Mutating a minibinder against a class I SAM-dependent methyltransferase

The target was a class I SAM-dependent methyltransferase from Verrucomicrobiae.

Target sequence: MTDEEPASDGRNEQNKSAWDSLYAQTDGPVWGDPIPFVKEFAEKLAEQFSADSKLLDAAAGEGRHTPLLIDLPGETYACDGAEHALEKLQTLSDNLKTRLCDLSETGFEDGQFDFVLLIDTIETLPNVEKGMAEMNRILKPGGLLLCNIPGEEDNIAGENMEDCGVPDEDSYWYDDRYYYRFFEEEEAIQMVNAAGFSVVENVMRTWTEKPHPHFREKEHDHTSRVFLLKKRG

Starting binder sequence: MSEELRETMEEVTKHAVKEIREYYIPELHTEDEIRHMAEVIVLRYYVQNPEITLDLAVMDAIAEETVKRILQ

Computed backbone of the complex, before any changes:
């Protein structure tokens, strides 16, 4: 039996290309103001950090949430896999450290961060288990991860979705180009536990989004399950 | 330390001890696992109670006192 290396995941490459094209074709910002739950948790958690803290906005896109971390004590990093998103990120602040990265293999050191944001990202990862393991690896023992994991209750689930055809995976191509996977609550809890996290908080949040150029061009709502997670040992 | 802070620390400690005792199994759980449980419970309490302000040092102290009470 040869050492099994999985074939190149064409879904991952197609998905990455689609996101980069979105940023490349949009002259102004694609996304709006920070999502309310991210601001809520970042502000509440501020007392947990100091000047020595290291904070990461993972898959930051153009940096919609990055300013929330810059305002916290510590050193702020941001990374994304889309080259054109990274270009926008690099202009946010002179003190922001940025990296072009694949979330399954970021290049950051073991235990580098005290806090990681992973917002509107988990559902877009074809190899979510590897992405979550990477988030665990780069967090310090006891470090915190704030993320959201949508299920089919999110209104995007009923919009412009074509089944990927993968058995036992609730996954779709949104607009024929963006990978999306939905998780039921118990499935999400099992996944984050298997990745080495304990659930500190698990709450549903709903918010309204302004139109997103070249992506979803009407005002729309999102509903998503928000997790505050703590790395085990 | 203010009396209000002391009372808050005691309340959160009692809460964490009570919750851990519902699930704690001496033969199965290590001190580090109990500490982790305490840290999770204390942080959850803090996040769920917006009127409370606890810095990391105070939260660590609460978790350590919780561990001590469980392991007595």
């Amino acid at each position: 039996m040869t050492d099994e290396e999985p074939a190149s995941d064409g879904r991952n490459e197609q998905n990455k290309s689609a996101w980069d094209s979105l940023y490349a074709q949009t002259d102004g910002p694609v996304w709006g103001d920070p999502i309310p739950f991210v601001k809520e948790f970042a502000e509440k958690l501020a007392e947990q950090f100091s000047a020595d803290s290291k904070l990461l906005d993972a898959a930051a896109g153009e940096g919609r949430h990055t300013p929330l971390l810059i305002d916290l004590p510590g050193e702020t990093y941001a990374c994304d896999g889309a080259e054109h998103a990274l270009e926008k990120l690099q202009t946010l602040s002179d003190n922001l450290k940025t990296r072009l990265c694949d979330l399954s293999e970021t290049g950051f050191e073991d235990g580098q961060f005290d806090f990681v944001l992973l917002i509107d990202t988990i559902e877009t990862l074809p190899n979510v288990e590897k992405g979550m393991a990477e988030m665990n690896r780069i967090l310090k023992p006891g470090g915190l991860l704030l993320c959201n994991i949508p299920g089919e209750e999110d209104n995007i689930a009923g919009e412009n979705m074509e089944d990927c055809g993968v058995p036992d995976e609730d996954s779709y191509w949104y607009d024929d180009r963006y990978y999306y996977r939905f998780f039921e609550e118990e499935e999400a809890i099992q996944m984050v536990n298997a990745a080495g996290f304990s659930v500190v908080e698990n709450v549903m949040r709903t918010w309204t989004e302004k139109p997103h150029p070249h992506f979803r061009e009407k005002e729309h709502d999102h509903t998503s399950r928000v997790f505050l997670l703590k790395k085990r040992g | 330390m203010s009396e209000e802070l002391r009372e808050t620390m005691e309340e959160v400690t009692k809460h964490a001890v009570k919750e851990i005792r519902e699930y704690y199994i001496p033969e199965l759980h290590t001190e580090d696992e109990i500490r982790h449980m305490a840290e999770v419970i204390v942080l959850r309490y803090y996040v769920q109670n917006p009127e409370i302000t606890l810095d990391l040092a105070v939260m660590d102290a609460i978790a350590e006192e919780t561990v001590k009470r469980i392991l007595q």

All structures and effects on binding described here were computed predictions, not measurements.

The first candidate, T66→V in binder helix 3, was predicted to be harmless. Neither threonine nor valine made steady contact with the target, so replacing a hydroxyl with a methyl group probably mattered little here. The starting sequence remained the working design.

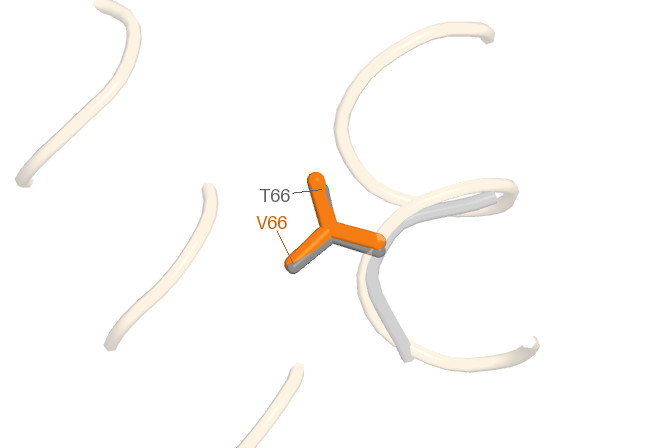
T66→V, with the old side chain gray and the new one orange; target residues, blue in these close-ups, are too distant to appear. Each close-up shows one of several predicted models, with close polar atoms joined by dashes; some don't hold up in repeat predictions, and the text doesn't count them.

E39→I, in binder helix 2, was predicted to destabilize the complex severely. The glutamate had lain against target K230 and formed a salt bridge with it, whereas the mutant could not be placed reliably on the target. A branched hydrocarbon was probably a poor neighbor for the charged lysine, and E39 was kept.

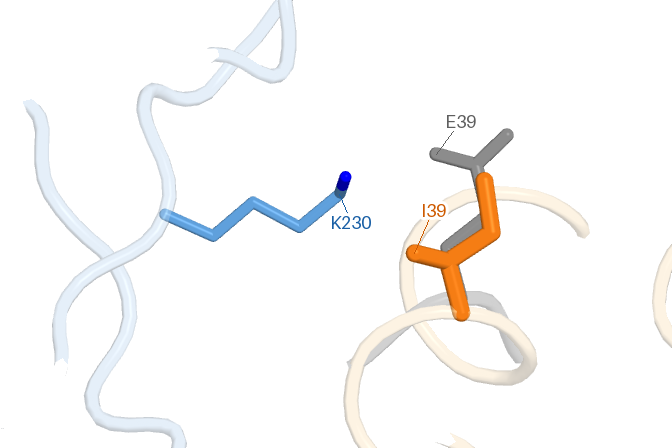
E39→I, overlaid on the working design's pose, with target K230.

With M59→R in helix 3, predicted affinity was much lower. Methionine had rested against target Q48, and arginine hydrogen-bonded to it instead. However, binder Y46 and N49 lost their backbone hydrogen bonds to target K44, and Y46 its packing there. The new bond apparently came at the cost of the surrounding fit, so M59 stayed.

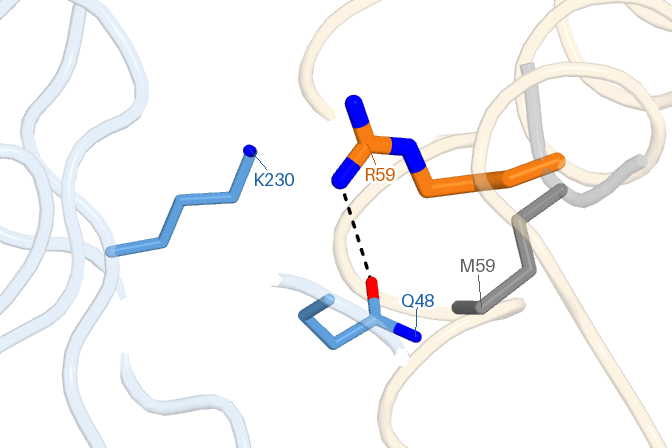
M59→R with target Q48 and K230.

L56→Q, also in helix 3, was predicted to be tolerated. Leucine had only grazed target E47 and Q48, while glutamine settled against the latter. The polar side chain seemed compatible with these polar neighbors, but offered no clear benefit and was not adopted.

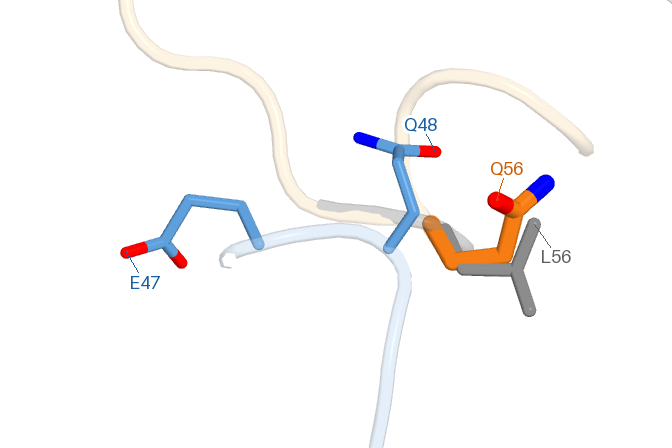
L56→Q with target E47 and Q48.

H36→K, in helix 2, was predicted to impair binding greatly. Histidine had hydrogen-bonded to target S198 and fitted against S198, K230 and R232. With lysine, no dependable arrangement of the complex emerged. The mutation removed a flat ring and put a positive charge beside two basic residues, and either may have contributed. It was rejected.

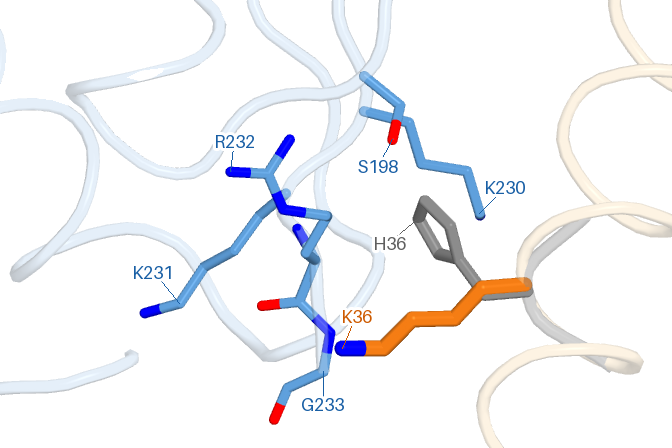
H36→K, overlaid on the working design's pose, with target S198, K230, K231 and R232.

L54→Q, in the binder loop between helices 2 and 3, left predicted affinity about the same. Leucine had used only its backbone, hydrogen-bonding to target Q48. Glutamine bonded to that residue and to the backbone of target K44, and touched target E47, while binder L56 moved against target Q48. Meanwhile, binder Y46 lost hydrogen bonds to K44, and binder E39 lost its salt bridge. Gains and losses may have canceled, and L54 was retained.

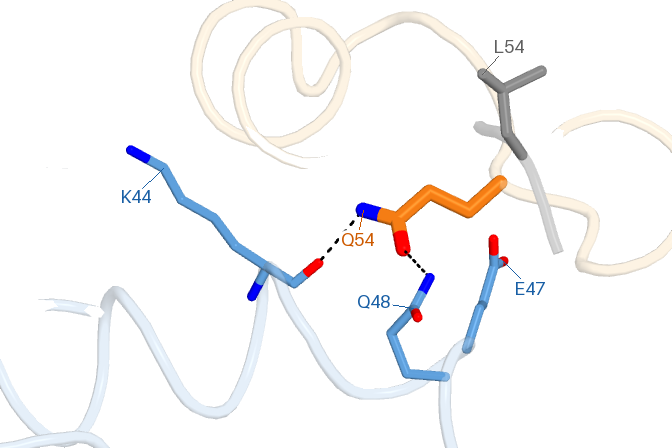
L54→Q with target K44, E47 and Q48.

R44→Q, in helix 2, was predicted to be harmful. Arginine had hydrogen-bonded to the backbone of target strand residues V199 and V200. Glutamine still bonded to and lay against V200, but missed V199. The longer arginine, with its several hydrogen-bond donors, seemed better able to span both, and it stayed.

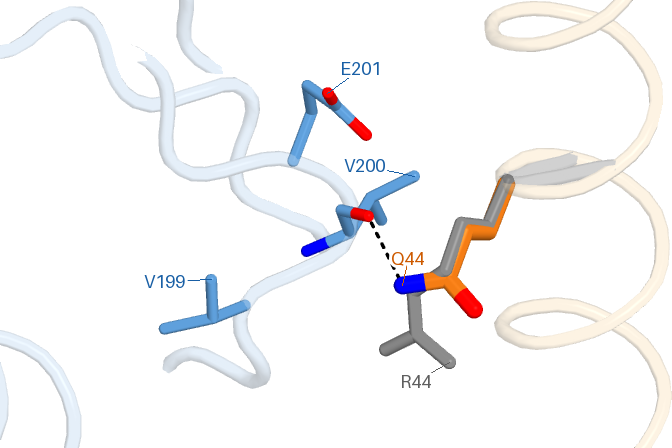
R44→Q with target V199, V200 and E201.

L43→A, in the same helix, was predicted to be highly damaging. Leucine had nestled against target L144 and V200, a hydrophobic patch on the strands, and the mutant had no well-defined position on the target. Alanine was probably too small to cover the patch. The working design was unchanged.

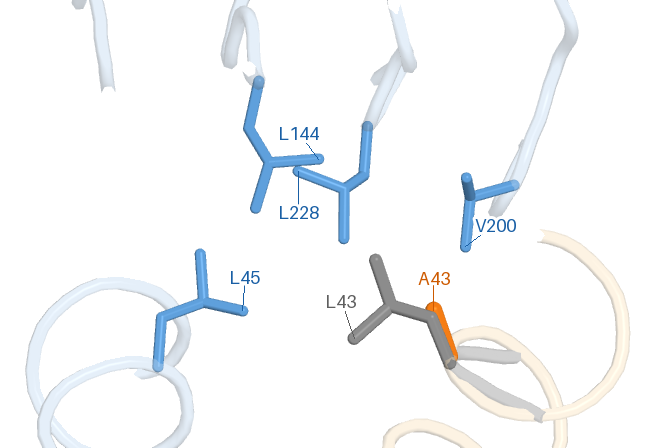
L43→A, overlaid on the working design's pose, with target L45, L144, V200 and L228.

H36→F + Q48→R, both in binder helix 2, was predicted to improve binding. Phenylalanine gave up the hydrogen bond to target S198 but lay against S198, K230, K231 and R232, a surface whose long side chains can accommodate an aromatic ring. At binder position 48, glutamine's hydrogen bond to target E201 became a salt bridge with added packing. Binder L56 also gained a main-chain hydrogen bond with target E47, although binder V40 lost contact with target K230 and binder P50 lost its bond to target K44. Either mutation, or both, could have supplied the benefit. This candidate became the working design.

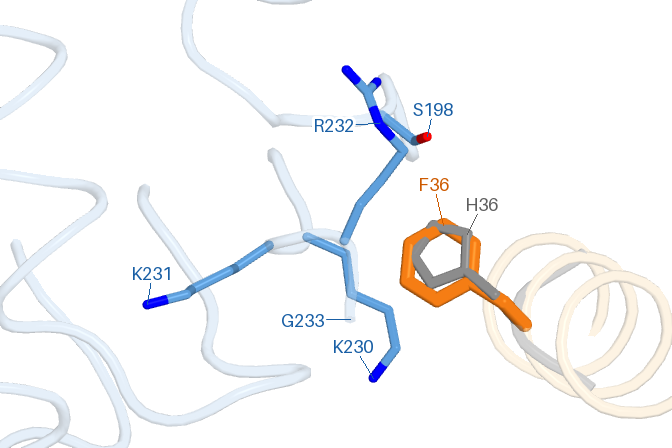
H36→F with target S198, K230, K231 and R232.

Predicted affinity was lower with R48→H. Histidine still touched and hydrogen-bonded to target E201, but the salt bridge was gone. Because histidine is shorter and mostly neutral, the result suggested that charge and reach mattered here. R48 was kept.

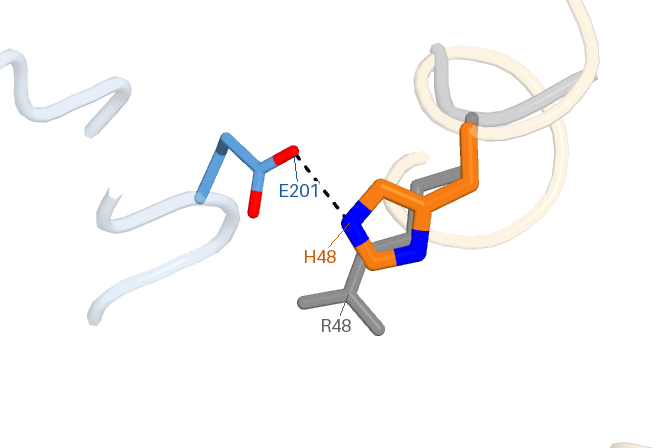
R48→H with target E201.

E39→D + L54→M was predicted to destabilize the complex greatly. Aspartate, one carbon shorter than glutamate, only brushed target K230 and formed no salt bridge. Methionine preserved the loop's backbone bond to target Q48, but binder L56 lost its bond to target E47. The shortened acid was a plausible cause, though the mutations were not separated, and the earlier L54→Q had lost the same salt bridge without predicted harm. Neither was adopted.

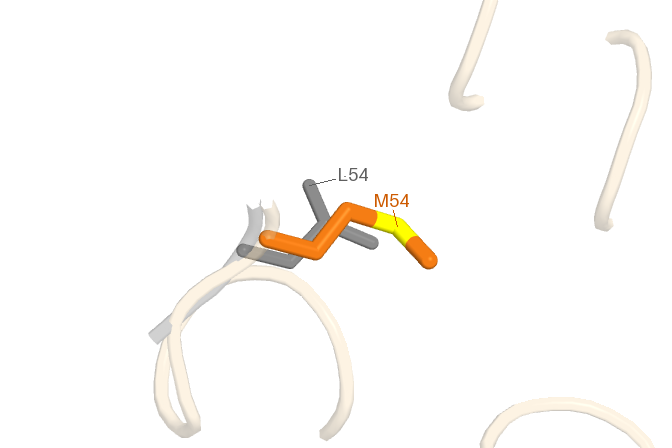
L54→M, with no target residue near enough to be drawn.

T53→R, in the binder loop, was predicted to be advantageous. Threonine had simply rested against E47 on the target helix, whereas arginine formed a salt bridge with it. Binder V47 also came into contact with target K44. Giving the acid a long, positive partner probably explained the gain, and R53 joined F36 and R48 in the working design.

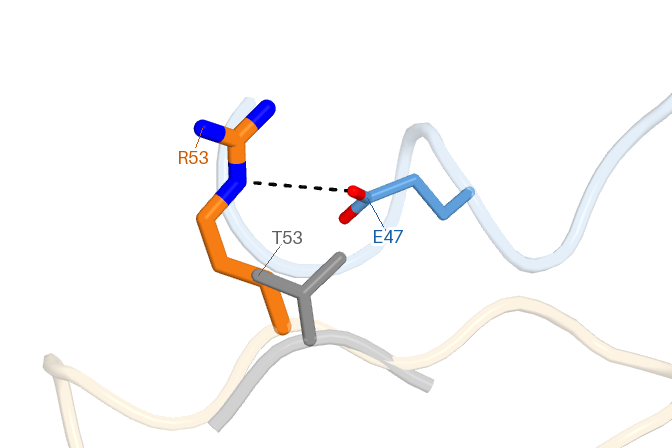
T53→R with target E47.

Y46→W + D55→N, in helix 2 and the loop respectively, was predicted to impair binding severely. Tyrosine had contacted target K44 through packing and hydrogen bonds, and also bonded to target E47. Tryptophan lay against target E47 and Q48 without those bonds. Binder N49 and I52 lost their backbone bonds to K44, while binder V47 traded packing for a backbone bond and P50 gained contact there. Position 55 went from marginal contact to none that was steady. The larger ring may have upset this network, but its effect was not isolated. The pair was discarded.

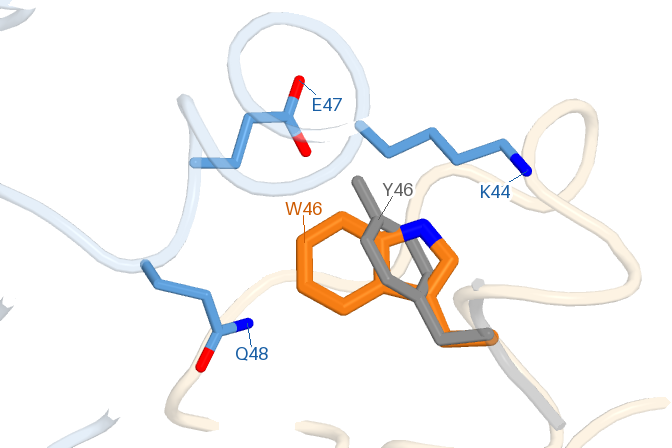
Y46→W with target K44, E47 and Q48.

F36→M + L43→E, both in helix 2, gave a far lower predicted affinity. No reliable docking geometry was found. Methionine removed the ring from target S198 and K230 through R232, while glutamate put a charge where leucine had met target L144, V200 and L228. Burying an acid among hydrocarbons is usually costly, though methionine may also have contributed. Both mutations were rejected.

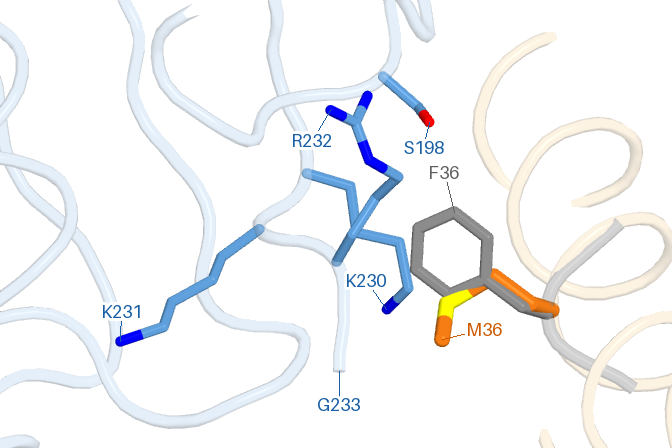
F36→M, overlaid on the working design's pose, with target S198, K230, K231 and R232.

V40→E + D55→F, in helix 2 and the loop, was predicted to be very harmful. Valine had sat against target V200, and aspartate had hardly reached target E47 and Q48. The mutant's placement was too uncertain to assign contacts. A charge against the hydrophobic V200 was one possible cause and new bulk in the loop another. The working design stood.

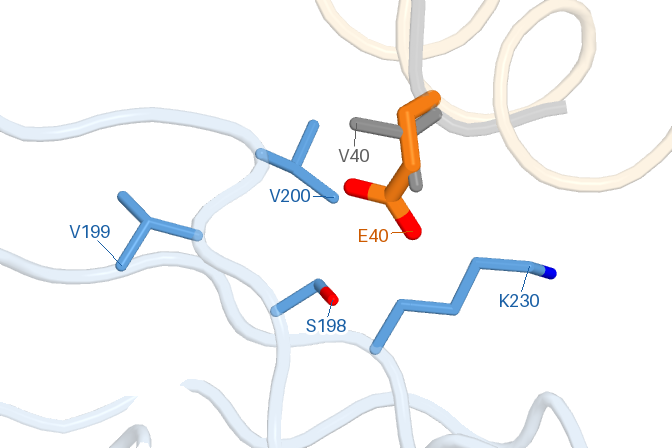
V40→E, overlaid on the working design's pose, with target S198, V199, V200 and K230.

L56→F, in helix 3, was predicted to weaken binding sharply. Leucine had contributed a main-chain bond to target E47 and contact with target Q48, but phenylalanine scarcely met either. Binder Y46 and N49 also lost backbone bonds to target K44, despite new contacts to it from binder V47 and P50. Since glutamine had been tolerated here, the rigid ring's shape was the likely problem. L56 stayed.

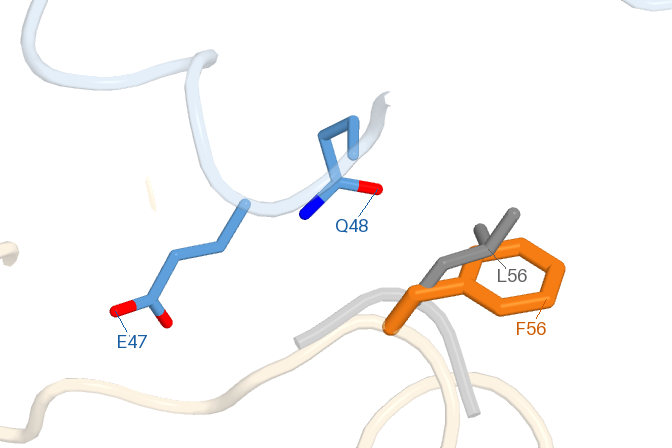
L56→F with target E47 and Q48.

D55→S + L56→R, where the loop meets helix 3, was predicted to be harmless. Serine remained as peripheral as aspartate, and arginine kept leucine's main-chain bond to target E47 and its contact with target Q48. Position 56 thus seemed to accept flexible side chains of varied polarity. With no clear gain, the pair was not carried forward.

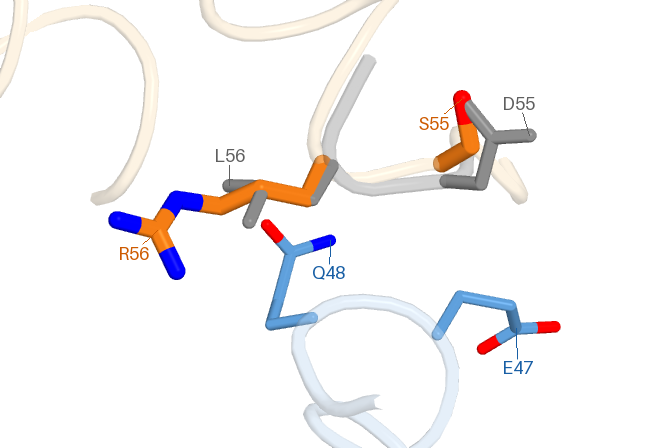
D55→S + L56→R with target E47 and Q48.

R48→A, in helix 2, was predicted to be severely damaging. Alanine made no steady target contact, forfeiting both the packing and the salt bridge with target E201, and binder V47 lost touch with target K44. The predicted penalty exceeded that of histidine, which had kept a hydrogen bond, suggesting that a polar contact recovered part of the ion pair's value. R48 was retained.

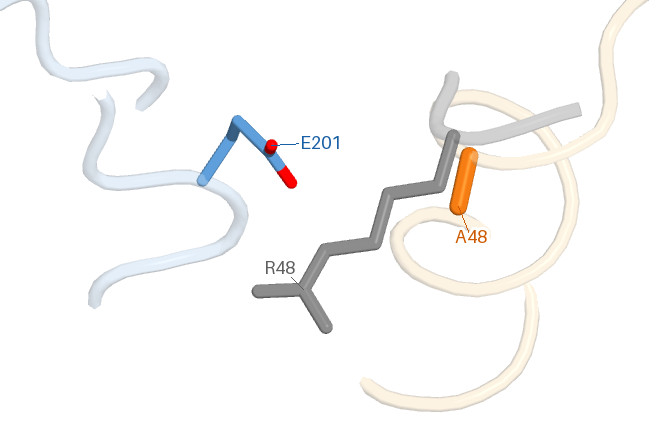
R48→A with target E201.

The best design overall therefore carried H36→F + Q48→R + T53→R. Its predicted affinity was much higher than that of the starting binder, and its interface was modeled with confidence.

Final binder sequence: MSEELRETMEEVTKHAVKEIREYYIPELHTEDEIRFMAEVIVLRYYVRNPEIRLDLAVMDAIAEETVKRILQ

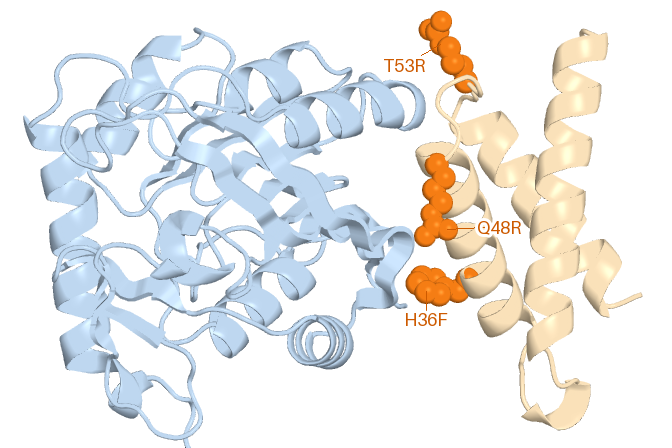
The final complex, with the target pale blue, the binder pale orange and the side chains that differ from the start as orange spheres.

Against this target, the predictions favored a hydrophobic center on the strands, with binder L43 covering target L144, V200 and L228 and binder V40 beside V200. Around it they favored long, complementary charges: binder E39 for target K230, R48 for target E201 and R53 for target E47. Binder R44 served the backbone of target V199 and V200, and a ring at binder position 36, phenylalanine in the best design, suited the surface from target K230 to R232.

Along the target helix, the predictions favored preserving the hydrogen bonds from binder Y46 and the following loop through L56 to target K44, E47 and Q48. Binder positions 54, 55, 56 and 66 accepted some substitutions without benefit. The changes to avoid were shortening L43 or the charged contact residues, lysine at 36, arginine at 59 and phenylalanine at 56. On the weaker evidence of paired mutations, the predictions also disfavored acids at 40 or 43 and tryptophan at 46.